User: Which surface of the target does this antibody Fv cover? The target is the ATP-cone domain of the transcriptional repressor NrdR from Fusobacterium nucleatum subsp. nucleatum.

Target: IYVVKKDNRRVKYDREKLLRGLTFATAKRNVSREELDKIITDIERSLQNSLISEISSKDLGEKVLEKLRELDQVAYVRFASVYKEFDDIKS

Starting Fv: VH: QVQLQQSGPRLVRPSQTLSLTCAISGDSIDNEIYAWSWIRQSPSRGLEWLGRTAYFFEWNNDYAVSVKSRITVNPDTSRNQFTLQLNSVTPEDTALYYCARLDREELAFDIWGQGTLVTVSS VL: QSALTQPASVSGSPGQSITISCTGTSSDGVYIQLVSWYQQHPDKAPKVLLYEVSKRASGVSSRFSGSKSGNTASLTISGLQAEDQADYHCSSYGSGFKIVFGGGTKLTVL

Model: It covers a largely helical face, where target Phe24, Val74, Val77 and Val82 offer nonpolar surface among the positive charges of Arg20, Lys28, Arg29 and Arg78. Binder residues are labelled heavy or light, and numbering runs sequentially along each chain. Every structure and effect on binding here is computed, not measured.

User: What does heavy E32Q do in the first trial?

Model: Predicted affinity is about the same, so the starting design remains the incumbent, the best so far and the basis for the next trial. Heavy Glu32, in CDR-H1, forms a salt bridge with target Arg20, whereas neutral glutamine only grazes target Phe24. That bridge appears dispensable.

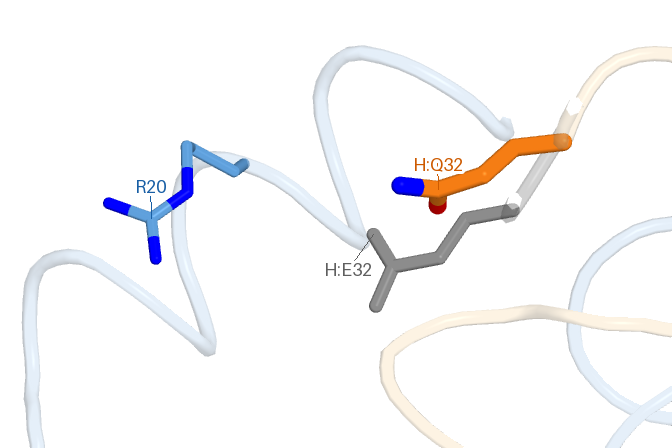
Heavy E32Q beside target Arg20, with the old side chain gray, the new one orange and the target blue. In every panel, a dashed line is a polar contact in that particular model; the text counts only contacts that most of the models share.

User: And heavy R104K, in CDR-H3?

Model: It leaves predicted affinity essentially unchanged and is not kept. Arginine lies against target Phe24 and Val82. Lysine preserves the charge and the Val82 contact, and gives up Phe24 at no evident cost.

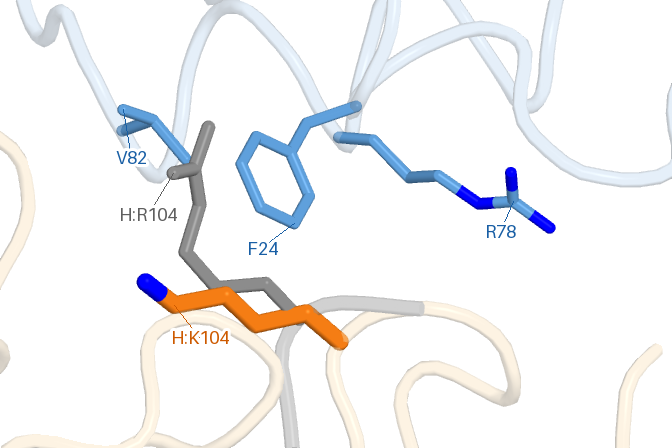
Heavy R104K with target Phe24, Arg78 and Val82.

User: What about light Y31R, Y93G and F97M together?

Model: Predicted affinity is far lower, and the incumbent stays. All three original rings, from CDR-L1 and CDR-L3, rest on target Val77. Light Tyr93 also reaches target Ser81, and light Phe97 meets target Tyr76 and Ala80. The variant cannot be placed reliably, so its contacts are unknown. Stripping aromatic cover from a nonpolar patch is a plausible cause, but no single mutation can be blamed.

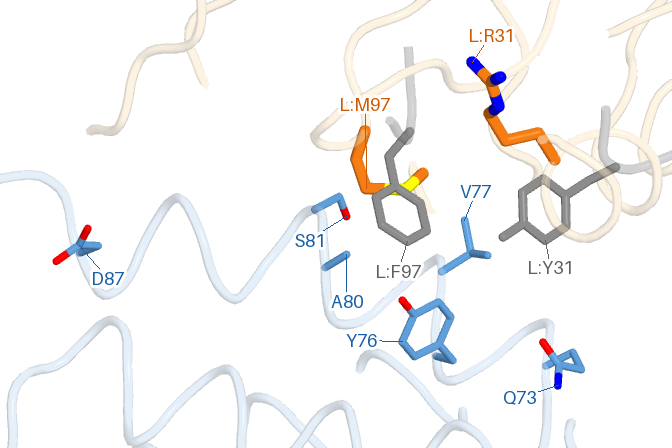
Light F97M and Y31R with target residues including Tyr76, Val77, Ala80 and Ser81.

User: How does light E52D fare?

Model: This mutation lowers predicted affinity and is dropped. In CDR-L2, glutamate pairs with target Arg29, while aspartate, one carbon shorter, pairs with target Arg78. Reaching Arg29 may therefore matter, since new heavy CDR-H2 hydrogen bonds to target Lys5 and Lys6 do not make up the difference.

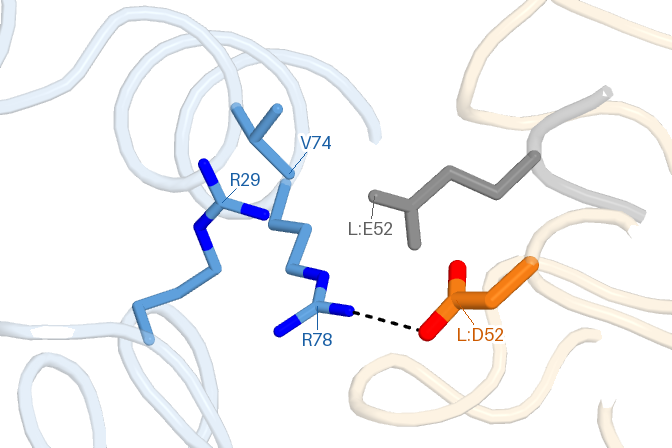
Light E52D with target Arg29, Val74 and Arg78.

User: What happens with light G96D?

Model: There is no appreciable change in predicted affinity, so glycine stays. Neither residue makes a lasting target contact from this CDR-L3 position, which probably leaves the added charge without a partner.

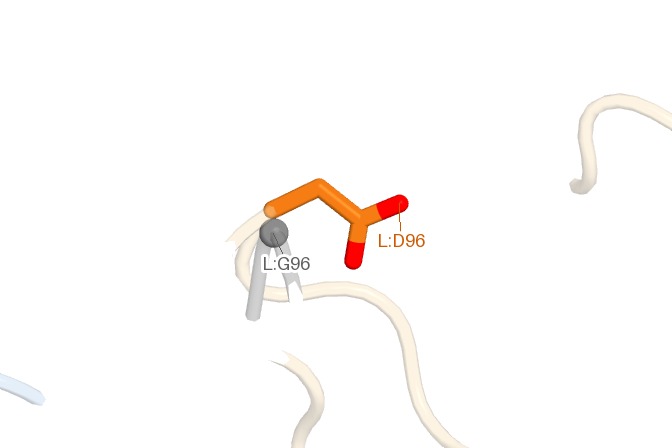
Light G96D, with no target residue near enough to draw.

User: And light L34V, in CDR-L1?

Model: Predicted affinity is higher, making this the new incumbent. Valine touches target Val74 and Val77 just as leucine does, but the binder shifts its pose. Heavy Arg52 gains a salt bridge with target Glu85 and heavy Phe57 meets target Arg20, while heavy Phe56 and Glu58 lose their packing against target Tyr83 and Lys5, respectively. The shorter side chain may let the whole Fv settle more favorably.

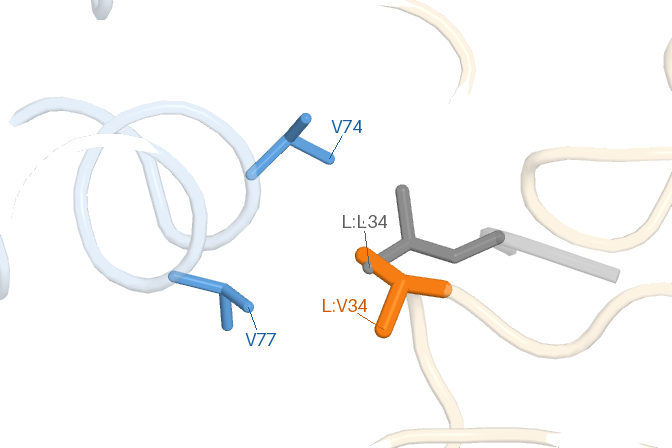
Light L34V with target Val74 and Val77.

User: What does heavy F57Y do on that background?

Model: Predicted affinity holds level, and the incumbent is retained. Both CDR-H2 rings lie against target Lys17 and Arg20. Tyrosine adds a hydrogen bond to target Asp14 but loses target Phe86, and the pose moves, with heavy Arg52 no longer bridging to target Glu85. The gains and losses may cancel.

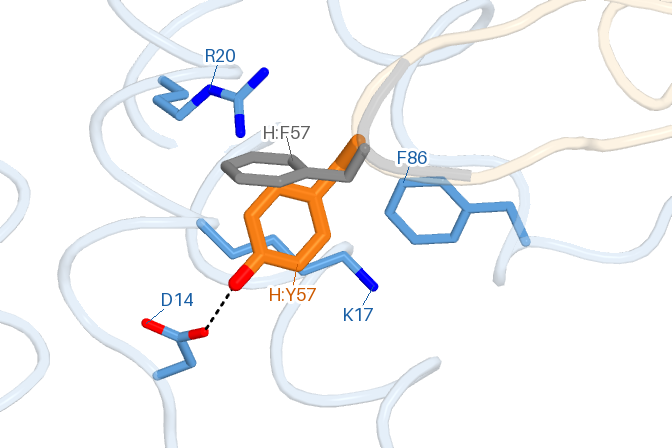
Heavy F57Y with target Asp14, Lys17, Arg20 and Phe86.

User: How about heavy D30S, N60G and E105L in one trial?

Model: Together they give higher predicted affinity, and all three are carried forward. In CDR-H3, heavy Leu105 trades glutamate's salt bridge with target Lys28 for nonpolar contact with target Phe24 and Ala27, keeping the packing and backbone hydrogen bond to target Arg78. In CDR-H2, heavy Gly60 gives up asparagine's hydrogen bond to the backbone of target Glu85. Heavy position 30, in CDR-H1, has no stable contact either way. Leucine's fit is an appealing explanation, but the trial does not separate the mutations.

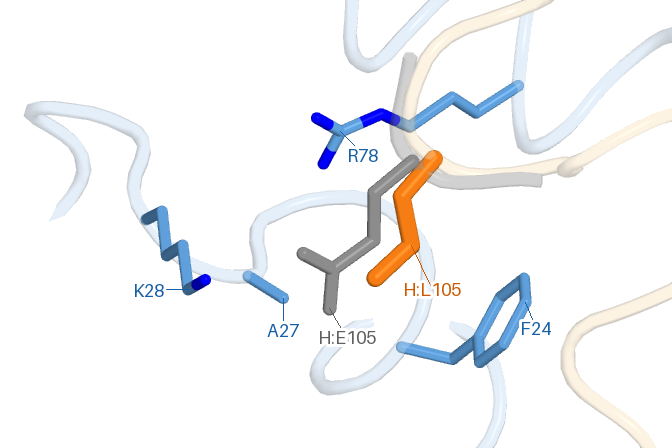
Heavy E105L with target Phe24, Ala27, Lys28 and Arg78.

User: What comes of heavy A54G?

Model: Predicted affinity is higher, so the mutation joins the incumbent. Alanine and glycine both merely brush target Glu85, so direct contact does not explain it. Elsewhere, heavy Phe56 gains contact with target Phe86, and heavy Asp62 with target Glu85. Removing the methyl group may let CDR-H2 adjust to this surface.

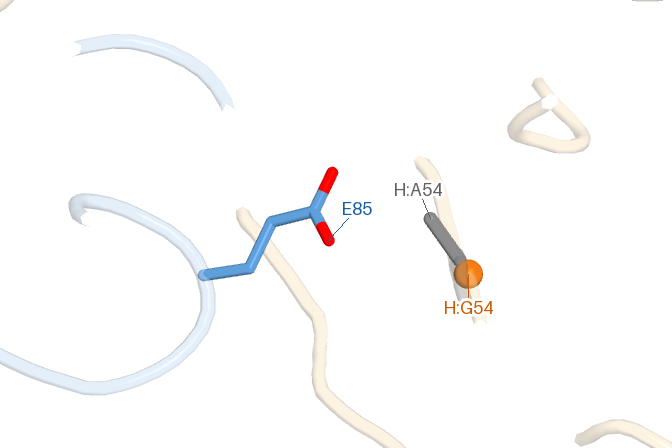
Heavy A54G with target Glu85.

User: And light Q33H, in CDR-L1?

Model: The variant matches the incumbent in predicted affinity and is set aside. Glutamine touches target Gln73 and hydrogen bonds to it. Histidine does much the same, bonding to its backbone, although light Val34 loses contact with target Val77.

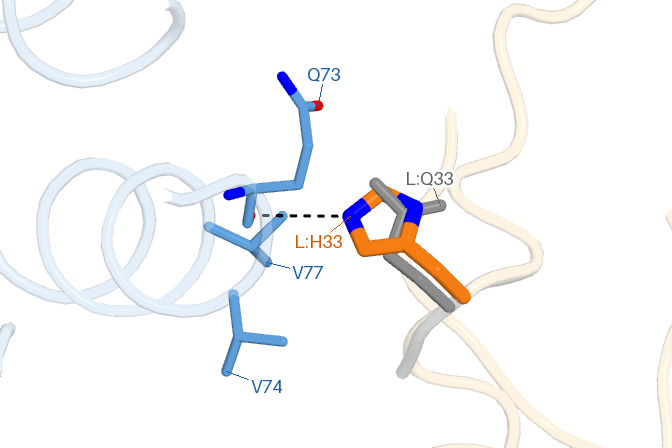
Light Q33H with target Gln73, Val74 and Val77.

User: What about light Q33L at the same position?

Model: Predicted affinity again hardly moves, and glutamine stays. Leucine exchanges the bond to target Gln73 for contact with target Tyr76 and Val77. However, light Tyr31 loses both of those contacts and light Val34 loses Val77, so leucine seems only to take over its neighbors' surface.

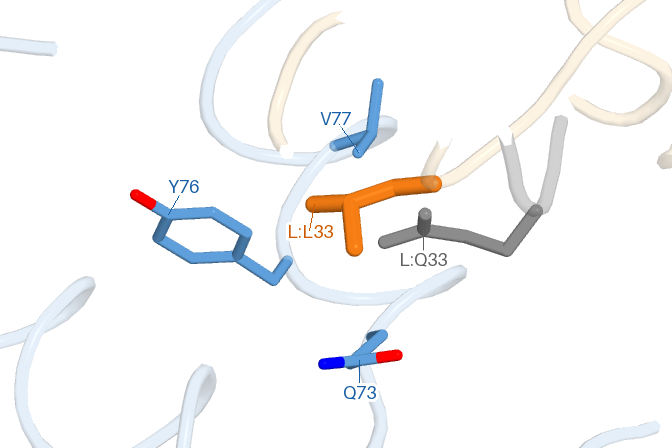
Light Q33L with target Gln73, Tyr76 and Val77.

User: How does heavy G60W turn out?

Model: Predicted affinity is much lower, so glycine is kept. Where glycine just skims target Glu85 and Phe86, tryptophan presses against Glu85 and hydrogen bonds to it. Yet salt bridges disappear between heavy Arg52 and target Glu85, and between heavy Glu58 and target Arg9. The bulky ring probably displaces interactions worth more than its own.

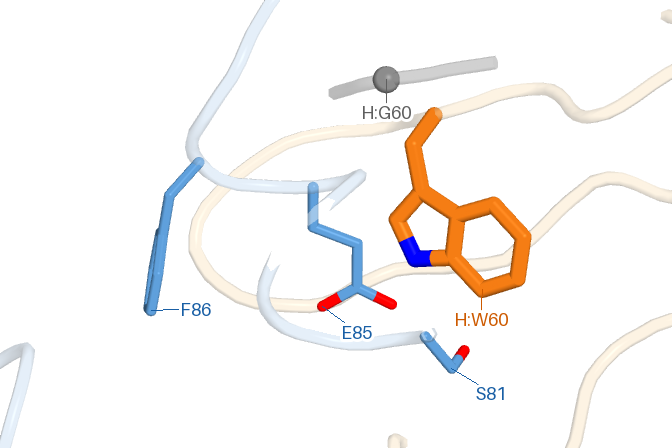
Heavy G60W with target Ser81, Glu85 and Phe86.

User: And heavy F57L?

Model: It makes no real difference to predicted affinity and is not adopted. Leucine lies along target Lys17 and Arg20 as phenylalanine does, suggesting that their long side chains need no aromatic partner. Heavy Phe56 loses target Phe86 without apparent penalty.

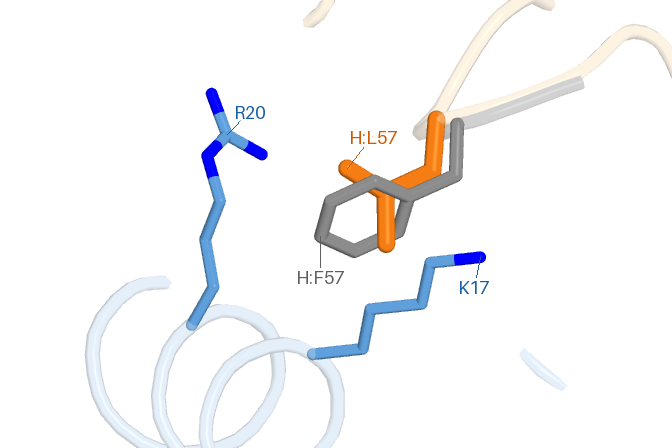
Heavy F57L with target Lys17 and Arg20.

User: What does light K98R do in CDR-L3?

Model: Predicted affinity is comparable, and the incumbent stands. Lysine makes only glancing contact with target Lys84. Arginine puts its positive charge near that same residue, which offers no attraction but seems tolerated.

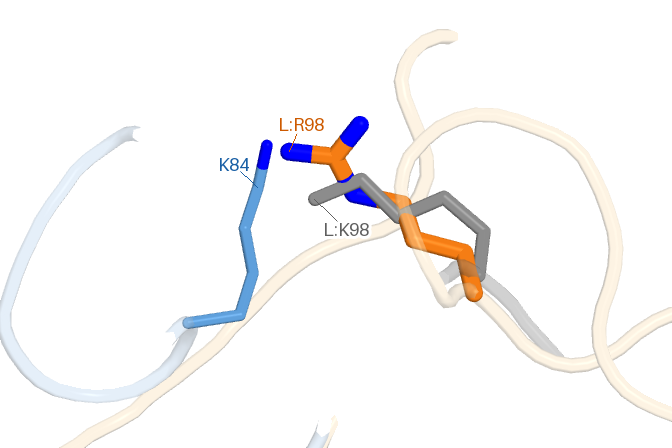
Light K98R with target Lys84.

User: What about light G96W?

Model: Predicted affinity stays roughly where it is, so the mutation is left out. Glycine scarcely reaches the target, whereas tryptophan contacts target Lys84, Ile89 and Lys90 and makes a backbone hydrogen bond to Ser91. The contacts do not explain why this extra coverage brings no benefit.

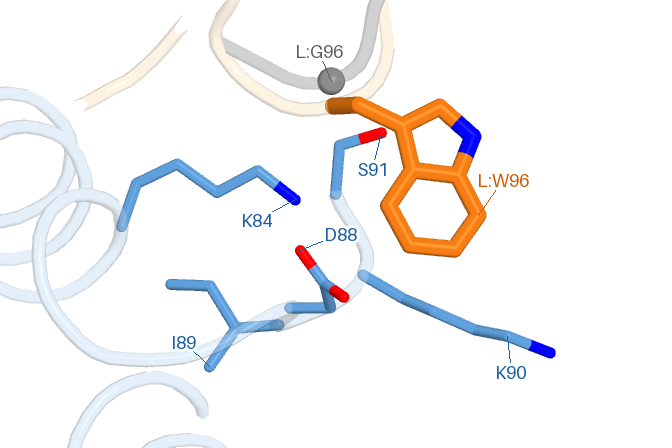
Light G96W with target Lys84, Asp88, Ile89, Lys90 and Ser91.

User: How do heavy F57G, G60R and L105E fare together?

Model: The combination has lower predicted affinity and is discarded. Heavy Gly57 loses the packing against target Lys17 and Arg20. Heavy Arg60 engages target Val82 and Tyr83 but sits near the like charge of target Lys5. Heavy Glu105 regains the bridge to target Lys28 while giving up target Phe24 and Ala27. The pose also changes, and heavy Arg52 loses its bonds to target Ser81 and Glu85. Any of these could contribute.

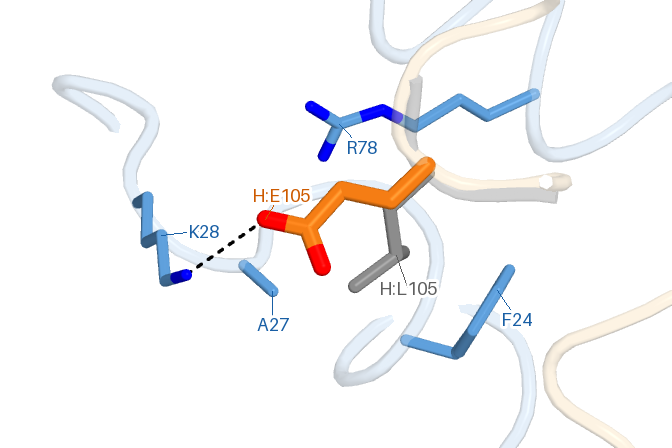
Heavy L105E with target Phe24, Ala27, Lys28 and Arg78.

User: And heavy F57I?

Model: Predicted affinity is effectively unchanged, so phenylalanine remains. Isoleucine keeps the contacts with target Lys17 and Arg20, while heavy Phe56 again loses target Phe86. Side chains of several shapes apparently serve here.

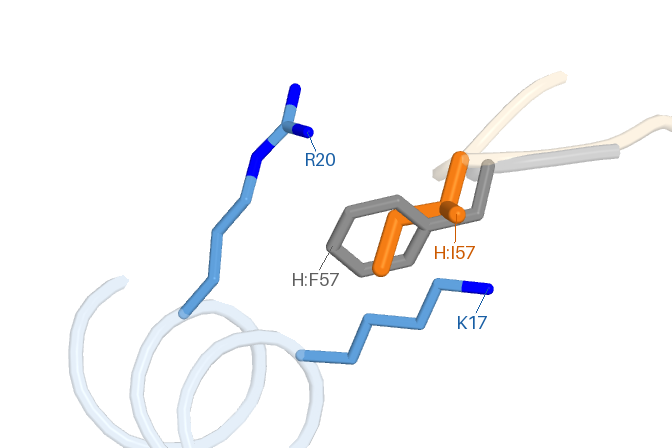
Heavy F57I with target Lys17 and Arg20.

User: Which design is best overall, and what does this target want from a binder?

Model: The best carries light L34V with heavy D30S, A54G, N60G and E105L. Its predicted affinity is far higher than the starting design's, and its interface is modelled with confidence.

Final Fv: VH: QVQLQQSGPRLVRPSQTLSLTCAISGDSISNEIYAWSWIRQSPSRGLEWLGRTGYFFEWGNDYAVSVKSRITVNPDTSRNQFTLQLNSVTPEDTALYYCARLDRLELAFDIWGQGTLVTVSS VL: QSALTQPASVSGSPGQSITISCTGTSSDGVYIQVVSWYQQHPDKAPKVLLYEVSKRASGVSSRFSGSKSGNTASLTISGLQAEDQADYHCSSYGSGFKIVFGGGTKLTVL

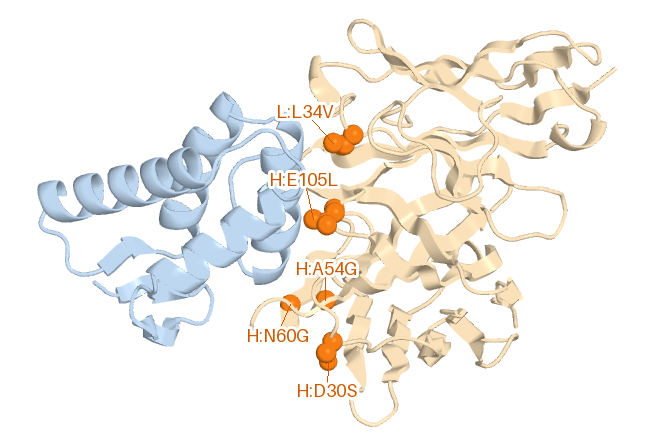
The whole final complex, with the target pale blue, the binder pale orange and side chains that differ from the start as orange spheres.

On the light chain, the predictions favor aromatic residues at 31, 93 and 97, judged as a group, over the helix bearing target Tyr76 and Val77. They prefer compact valine to leucine at light 34, and glutamate at light 52, where it reaches target Arg29.

On the heavy chain, they favor glycine at 54 and little bulk at 60, apparently leaving heavy Arg52 free to pair with target Glu85, and heavy Glu58 with target Lys5 and Arg9. Heavy Phe56, Arg104 and Leu105 surround target Phe24, though support for the leucine comes only from combined mutations. Heavy 57 accepts aromatic or branched nonpolar side chains.

The changes to avoid are tryptophan at heavy 60, a shorter acid at light 52, removing the light aromatic cluster, and combining heavy F57G, G60R and L105E. New contacts alone, as at light 33 and 96, need not bring higher predicted affinity.